# Nanobody designs against elongation factor 1-beta

The target is elongation factor 1-beta from a Thermoplasmata archaeon.

Target sequence: MGEVVALIRVMPKDILDEAGMEKLKSRIEGRIKEPARLERMEVKDIAFGIKAINVTVVVPDAAGGADLVAESLSKIDEVESAEVVDVGRL

Starting nanobody, numbered sequentially: QVQLQESGGGLVQAGGSLRLSCAASGSLDRNALMGWYRQAPGKEREFVAGIFGTRITNYADSVKGRFTISRDNDTVYLQMNSLKPEDTAVYYCAAVGLTSRGDSPDDAYWGQGTQVTVSS

A model of the two together, with the target as the first chain:
Amino acid sequence: MGEVVALIRVMPKDILDEAGMEKLKSRIEGRIKEPARLERMEVKDIAFGIKAINVTVVVPDAAGGADLVAESLSKIDEVESAEVVDVGRL
Amino acid sequence: QVQLQESGGGLVQAGGSLRLSCAASGSLDRNALMGWYRQAPGKEREFVAGIFGTRITNYADSVKGRFTISRDNDTVYLQMNSLKPEDTAVYYCAAVGLTSRGDSPDDAYWGQGTQVTVSS
């Protein structure tokens, strides 16, 4: 019944220019499918010129829902890692 | 708490090489970001090189092709080749701990710096 909001940190494999970053954001959007929904995507400067994409998704409160989204994102060729870094209930 | 200790600085003639090391005490996540900044007298601190995990690297344009960053567990290295007088600076190691809560820029740790002097 309930839903969970999850923050997934996506780390690209390379330093991407603006066009590369927009392409990656589109790939991320394309991987988020029902029952998950994408709420927000924000590029963050972490350190050393290295950026992350913070992806906020809402998933049903079922076992492993947010982890399944993160696993799917980690399979994108341009992605080094995708990890759930925060979870909250709605 | 993470503490960072730099070593390997010194005096070298132009064209020479040095290898800086930075050892972290305490636990760093293997996905932590580590890197190097430098500050010459009278100038602002500037980015030199950074590494995420063991594979993702970035370099300032002024050092590309001459400097190589690498990481082995809790130690980050900066191999500096073809040194120029312009590379003279205090080199600072920095680490950014990525927590499970995500936003890590406010959690930066800094070493005390090591002097690199390149004579012409």
């Amino acid at each position: 019944m309930g839903e969970v909001v999850a923050l997934i940190r996506v780390m690209p494999k390379d330093i991407l220019d603006e066009a590369g970053m927009e392409k990656l954001k589109s790939r991320i959007e394309g991987r988020i499918k029902e029952p998950a929904r994408l709420e927000r995507m924000e590029v963050k400067d972490i350190a050393f010129g290295i950026k992350a994409i913070n992806v906020t998704v809402v998933v049903p409160d079922a076992a492993g829902g947010a982890d399944l989204v993160a696993e799917s994102l980690s399979k994108i060729d341009e992605v080094e890692s995708a990890e759930v870094v925060d979870v909250g209930r709605l | 708490q993470v503490q960072l200790q730099e070593s390997g600085g010194g005096l070298v003639q132009a064209g020479g090489s040095l290898r800086l090391s930075c050892a972290a005490s305490g636990s760093l996540d293997r996905n932590a970001l580590m890197g190097w900044y430098r500050q010459a007298p009278g100038k602002e601190r500037e980015f030199v090189a950074g590494i995420f995990g063991t594979r993702i690297t970035n370099y300032a344009d002024s050092v590309k092709g001459r400097f190589t960053i690498s990481r082995d567990n809790d130690t980050v290295y900066l191999q500096m080749n073809s040194l120029k007088p312009e590379d003279t600076a205090v080199y600072y190691c920095a680490a950014v701990g990525l927590t499970s809560r995500g936003d890590s820029p406010d959690d930066a740790y800094w070493g005390q710096g090591t002097q690199v002097t390149v004579s012409s």

All structures and binding outcomes here are computed, and none has been measured.

## Design 1: CDR1

Mutating the binder's glycine 35 to alanine is predicted to weaken binding. Gly35 grazes the target's Phe48, and with alanine the complex cannot be modelled reliably. Even a methyl group may crowd that ring.

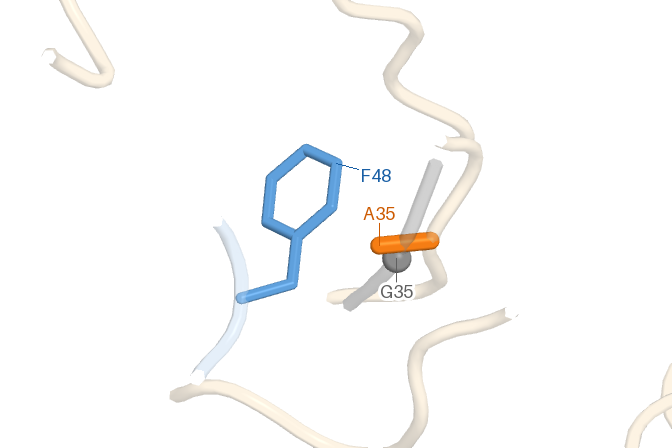
Glycine 35 to alanine near target Phe48, with the old side chain gray, the new one orange and target residues blue. These views use one predicted model apiece and draw its polar contacts as dashes; a bond that most other predictions lack is treated as absent in the text.

## Design 2: CDR3

With proline 105 to isoleucine, predicted affinity increases. Proline only brushes target Ile46, whereas isoleucine forms a backbone-to-backbone hydrogen bond with it and packs against Ala47. Unlike proline, isoleucine has a backbone NH, which may help it pair with this strand. The binder's Asp103 also gains a salt bridge to target Arg9 and packing against Ile46. This becomes the parent sequence.

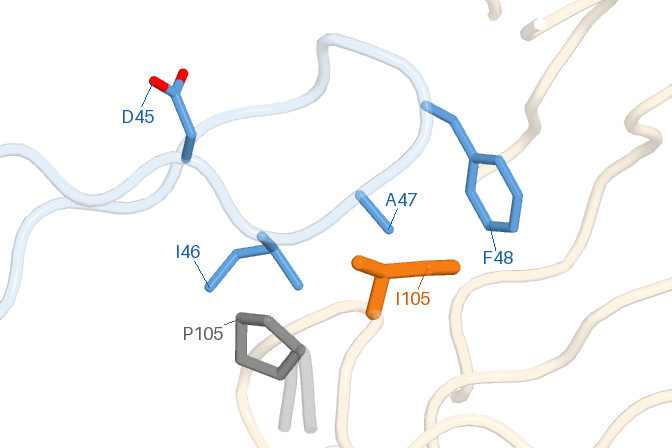
Proline 105 to isoleucine beside target Asp45, Ile46, Ala47 and Phe48.

## Design 3: CDR3

Changing arginine 101 to glutamine is predicted to be tolerated. Neither residue holds a persistent target contact, so the charge seems dispensable. Binder Asp103 picks up packing against target Lys44, but the parent sequence stays.

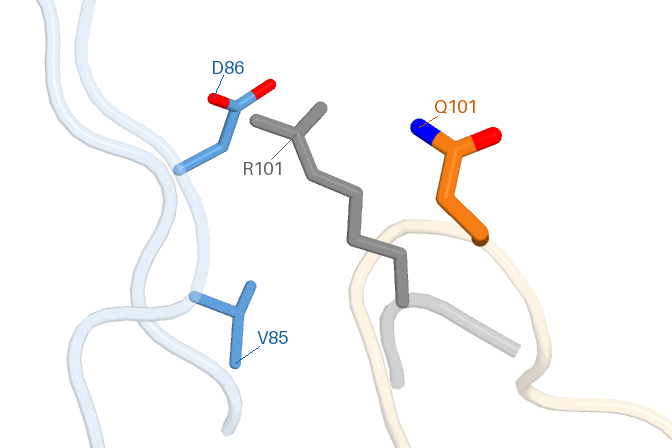
Arginine 101 to glutamine near target Val85 and Asp86.

## Design 4: CDR1

The modelled interaction gets much weaker with glycine 35 to phenylalanine. Glycine's light touch on target Phe48 gives way to an unreliable model. An aromatic ring probably competes for the space Phe48 occupies.

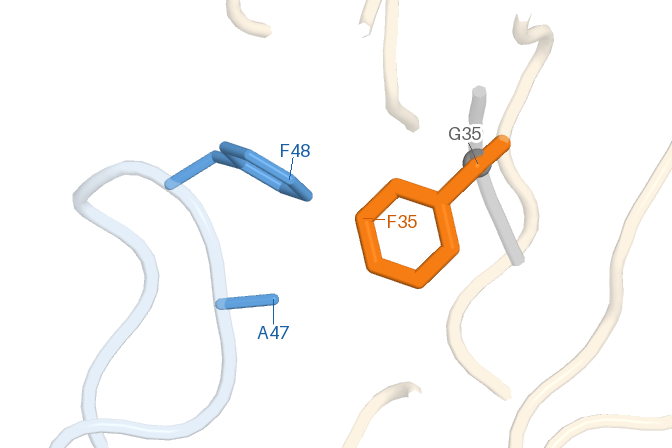
Glycine 35 to phenylalanine near target Ala47 and Phe48.

## Design 5: CDR2

Arginine 55 to lysine leaves predicted affinity about level. Arginine's salt bridge to target Glu80 disappears, and lysine finds no lasting partner, suggesting that the bridge contributes little. The mutation is not kept.

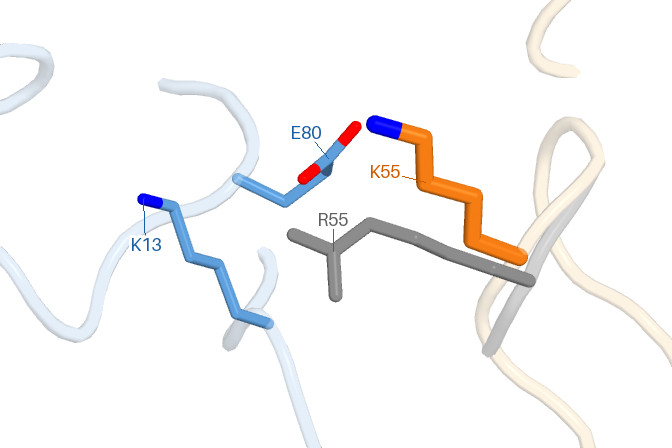
Arginine 55 to lysine near target Lys13 and Glu80.

## Design 6: CDR1

For methionine 34 to phenylalanine, the predicted effect is neutral. Both residues make only marginal contact with target Phe48, so the ring appears to add little. Binder Asp103 gains packing against target Lys44, and the parent sequence is unchanged.

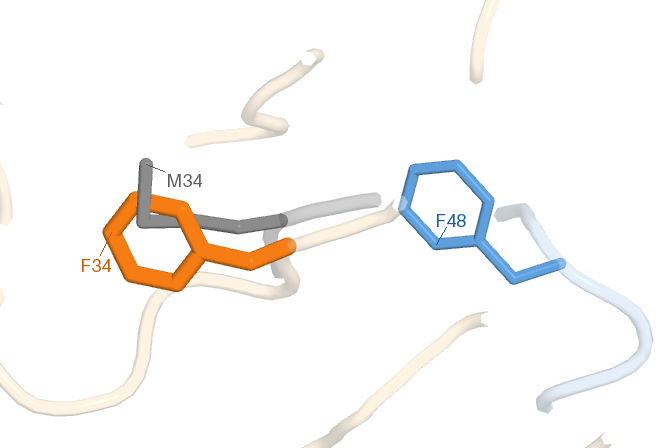
Methionine 34 to phenylalanine near target Phe48.

## Design 7: CDR2

Together, glycine 50 to lysine and phenylalanine 52 to tryptophan are predicted to be severely damaging. In the parent sequence, binder Gly50 skims target Phe48 and Ile50, while Phe52 rests on Met11 and Glu80. The variant has no dependable binding geometry. Charge beside a hydrophobic patch or excess bulk could be responsible, but this design cannot separate the mutations.

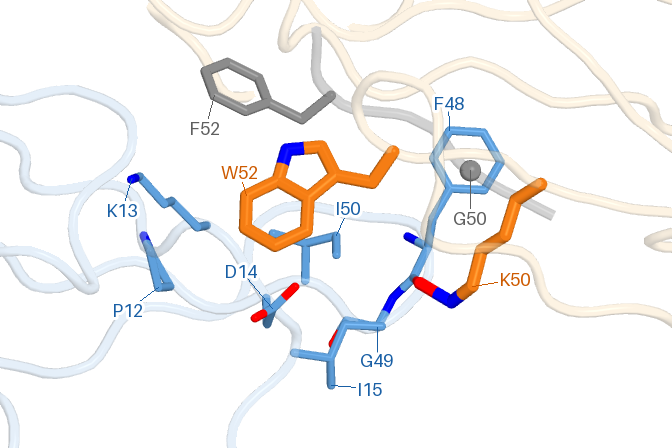
Glycine 50 to lysine and phenylalanine 52 to tryptophan, with target Pro12 to Ile15 and Phe48 to Ile50.

## Design 8: CDR1

Predicted affinity decreases sharply with glycine 35 to serine. As with alanine and phenylalanine, the model becomes uncertain. Small, large and polar replacements all fare worse, suggesting that target Phe48 needs the room glycine leaves.

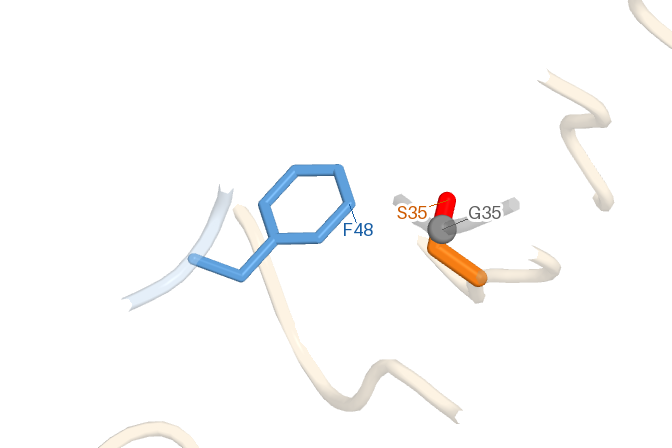
Glycine 35 to serine near target Phe48.

## Design 9: CDR2

Mutating isoleucine 51 to glutamate makes the modelled interaction weaker. Isoleucine lightly touches target Ile50, and glutamate lightly touches both Ile50 and Phe48. Binder Asn58 loses its packing on target Ile15, although Ile56 gains target Ile50 and Val96 gains Ala47. These shifts do not clearly explain the result; the charge may unsettle CDR2.

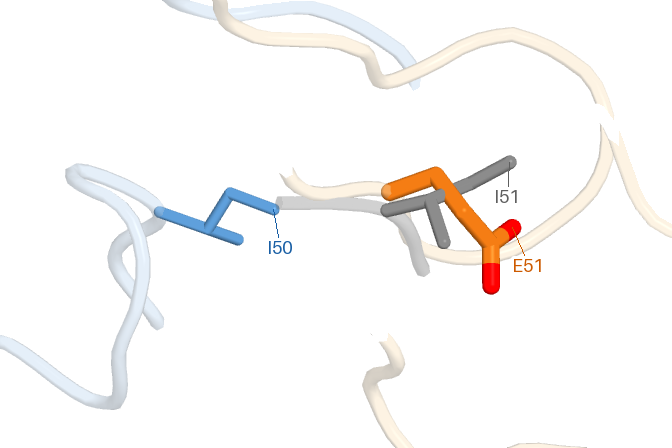
Isoleucine 51 to glutamate near target Ile50.

## Design 10: CDR2

Glycine 50 to tryptophan is predicted to weaken binding greatly. Glycine sits at the edge of target Phe48 and Ile50, and tryptophan yields no credible placement of the binder. Lack of space is a plausible cause, and would also fit the lysine in design 7.

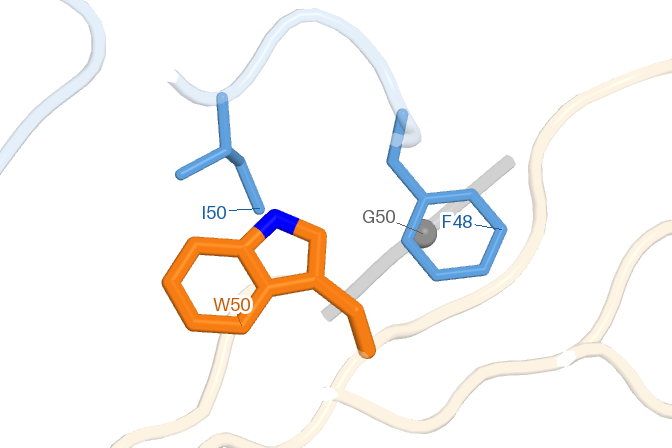
Glycine 50 to tryptophan near target Phe48 and Ile50.

## Design 11: CDR2

The predicted effect of phenylalanine 52 to leucine is negative. Leucine keeps the packing on target Met11 but trades Glu80 for Ile50, and binder Asn31 loses its hydrogen bond to target Glu83. Phenylalanine's size and shape may better span the surface between Met11 and Glu80.

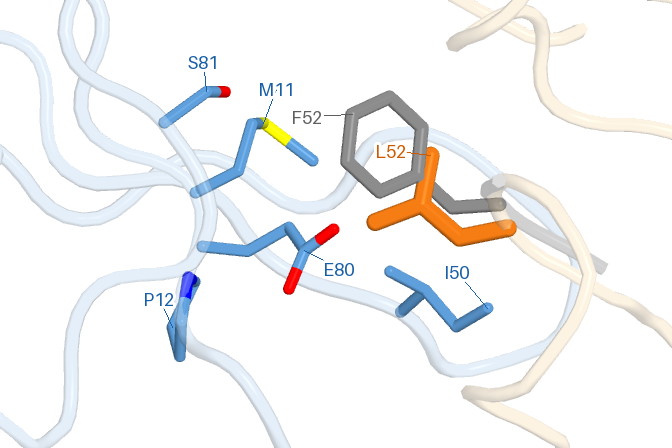
Phenylalanine 52 to leucine among target Met11, Pro12, Ile50, Glu80 and Ser81.

## Design 12: CDR3

With glycine 102 to glutamate, predicted affinity hardly moves. Glycine has no stable contact, and glutamate merely brushes target Lys44 without forming a salt bridge. The binder's Ser100 backbone gains a hydrogen bond to target Arg9 and Arg101 packs on Leu7, while Asp103 leaves Ile46. These changes may cancel out, and the parent sequence stands.

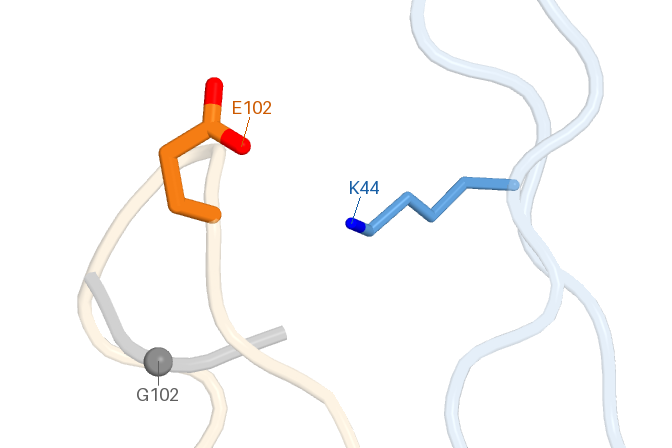
Glycine 102 to glutamate near target Lys44, with the old binder laid onto the new pose.

## Design 13: CDR3

Threonine 99 to leucine is predicted to strengthen binding. Threonine grazes target Arg9, whereas the longer leucine packs against Glu83, perhaps along its nonpolar stem. The backbones of binder Ser100 and Gly102 gain hydrogen bonds to Arg9, while Ala94 loses packing on target Phe48 and Asp103 on Ile46. A better-seated loop may outweigh those losses. Leu99 joins Ile105 in the parent sequence.

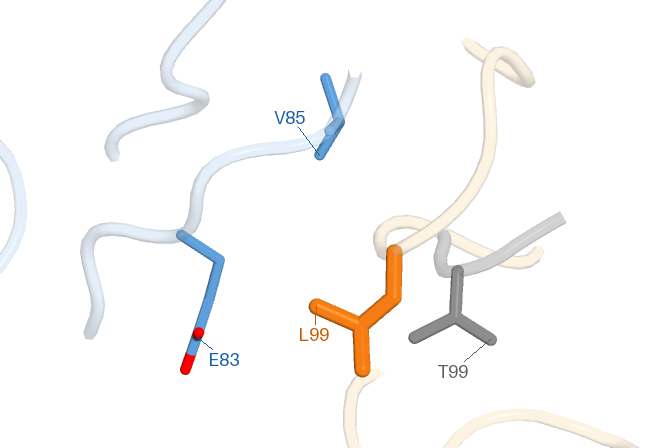
Threonine 99 to leucine near target Glu83 and Val85.

## Design 14: CDR2

Combining threonine 54 to proline with isoleucine 56 to leucine makes the modelled interaction much stronger. Thr54 has no consistent contact, but Pro54 packs on target Glu80. Ile56 lies against target Lys13 and Glu80, whereas Leu56 settles along Pro12, Lys13, Asp14, Ile15 and Ile50.

Binder Arg55 now packs on target Lys13 and forms a salt bridge to Asp14, and Asn31 hydrogen-bonds to Ser81. Proline may stiffen CDR2 while leucine fits the target loop, but neither is tested alone. Both enter the parent sequence.

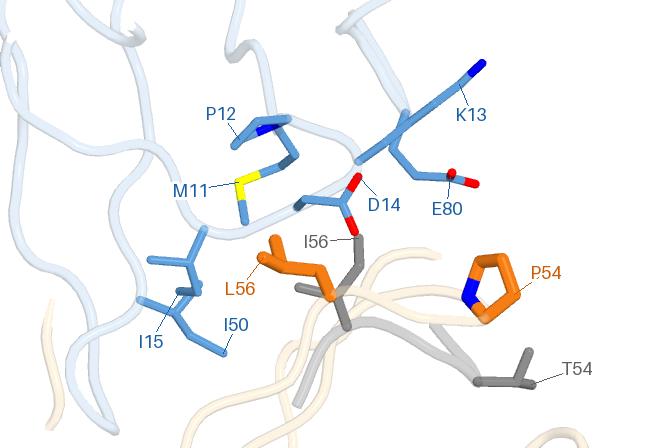
Threonine 54 to proline and isoleucine 56 to leucine, with target Met11 to Ile15, Ile50 and Glu80.

## Design 15: CDR3

Predicted affinity decreases with arginine 101 to proline. Arginine has only slight contact with target Arg9 and Asp86, while proline packs on Leu7, Val85 and Asp86 and accepts a backbone hydrogen bond from Arg9. Binder Asn31 switches from target Ser81 to Glu83, and Arg55 and Leu56 add contacts with Asp14 and Lys13, respectively. However, binder Val96 loses target Ile46 and Leu99 loses Glu83. The contacts alone do not explain the decline; proline's rigidity may displace the rest of CDR3.

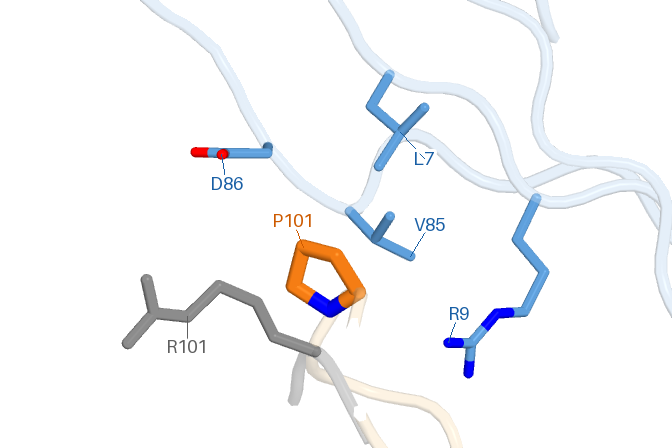
Arginine 101 to proline near target Leu7, Arg9, Val85 and Asp86.

## Design 16: CDR2

Leucine 56 to tyrosine, paired with asparagine 58 to phenylalanine, is predicted to be highly damaging. In the parent sequence, Leu56 lines the target's Pro12 to Ile15 stretch and Ile50. Asn58 packs on Ile15 and Ile50 and hydrogen-bonds to the Phe48 backbone. The variant cannot be placed with confidence. The rings may be too bulky, and phenylalanine's side chain cannot make that hydrogen bond, but their separate effects are unknown.

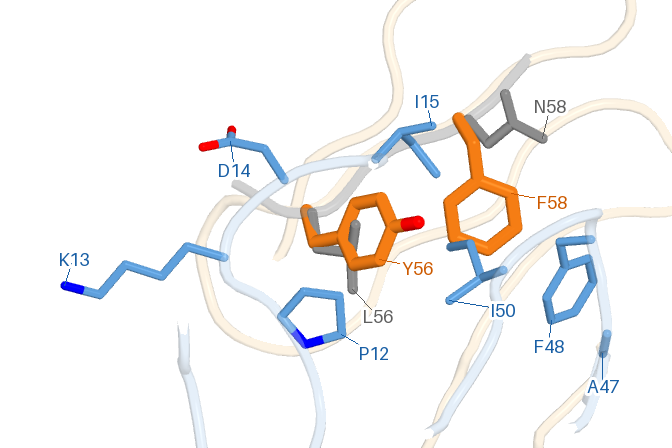
Leucine 56 to tyrosine and asparagine 58 to phenylalanine, laid onto the earlier design's pose near target Pro12 to Ile15, Ala47, Phe48 and Ile50.

## The best design and what the predictions favor

Design 14 is best overall, carrying Pro54, Leu56, Leu99 and Ile105. Its interface is modelled confidently, and its predicted binding is much stronger than the starting nanobody's.

Final sequence: QVQLQESGGGLVQAGGSLRLSCAASGSLDRNALMGWYRQAPGKEREFVAGIFGPRLTNYADSVKGRFTISRDNDTVYLQMNSLKPEDTAVYYCAAVGLLSRGDSIDDAYWGQGTQVTVSS

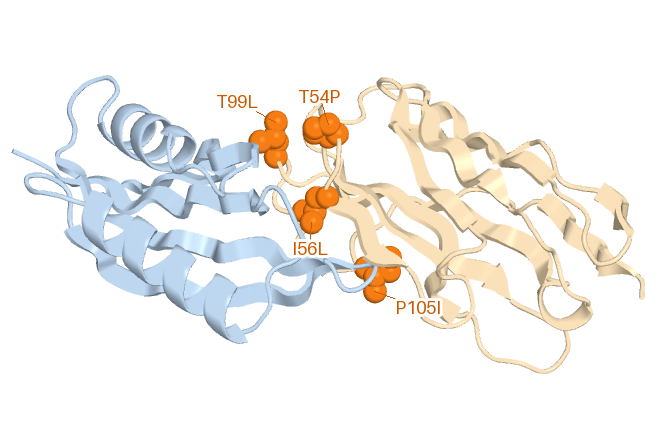
The final complex, with the target pale blue, the binder pale orange and side chains that differ from the start as orange spheres.

The predictions favor a hydrophobic cradle for target Phe48, formed by binder Leu33, Tyr37 and Phe47, with glycines at 35 and 50 apparently leaving room. In CDR2, they favor phenylalanine at 52 against target Met11, and proline at 54 paired with leucine at 56 to cover Glu80 and the Pro12 to Ile15 stretch. Asparagine at 58 supplies a compact hydrogen-bond donor for the Phe48 backbone.

In CDR3, they favor leucine at 99 against target Glu83, backbone hydrogen bonds to Arg9, and a nonpolar residue with a free backbone NH at 105 beside Ile46 and Ala47. Binder Arg30, Asn31 and Arg55 add polar contacts to target Glu83, Ser81 and Asp14, respectively.

Binder positions 34, 101 and 102 allow some variation. The predictions argue against side chains at 35, bulk at 50, glutamate at 51, leucine at 52, proline at 101 or 105, and aromatic rings at 56 and 58 together.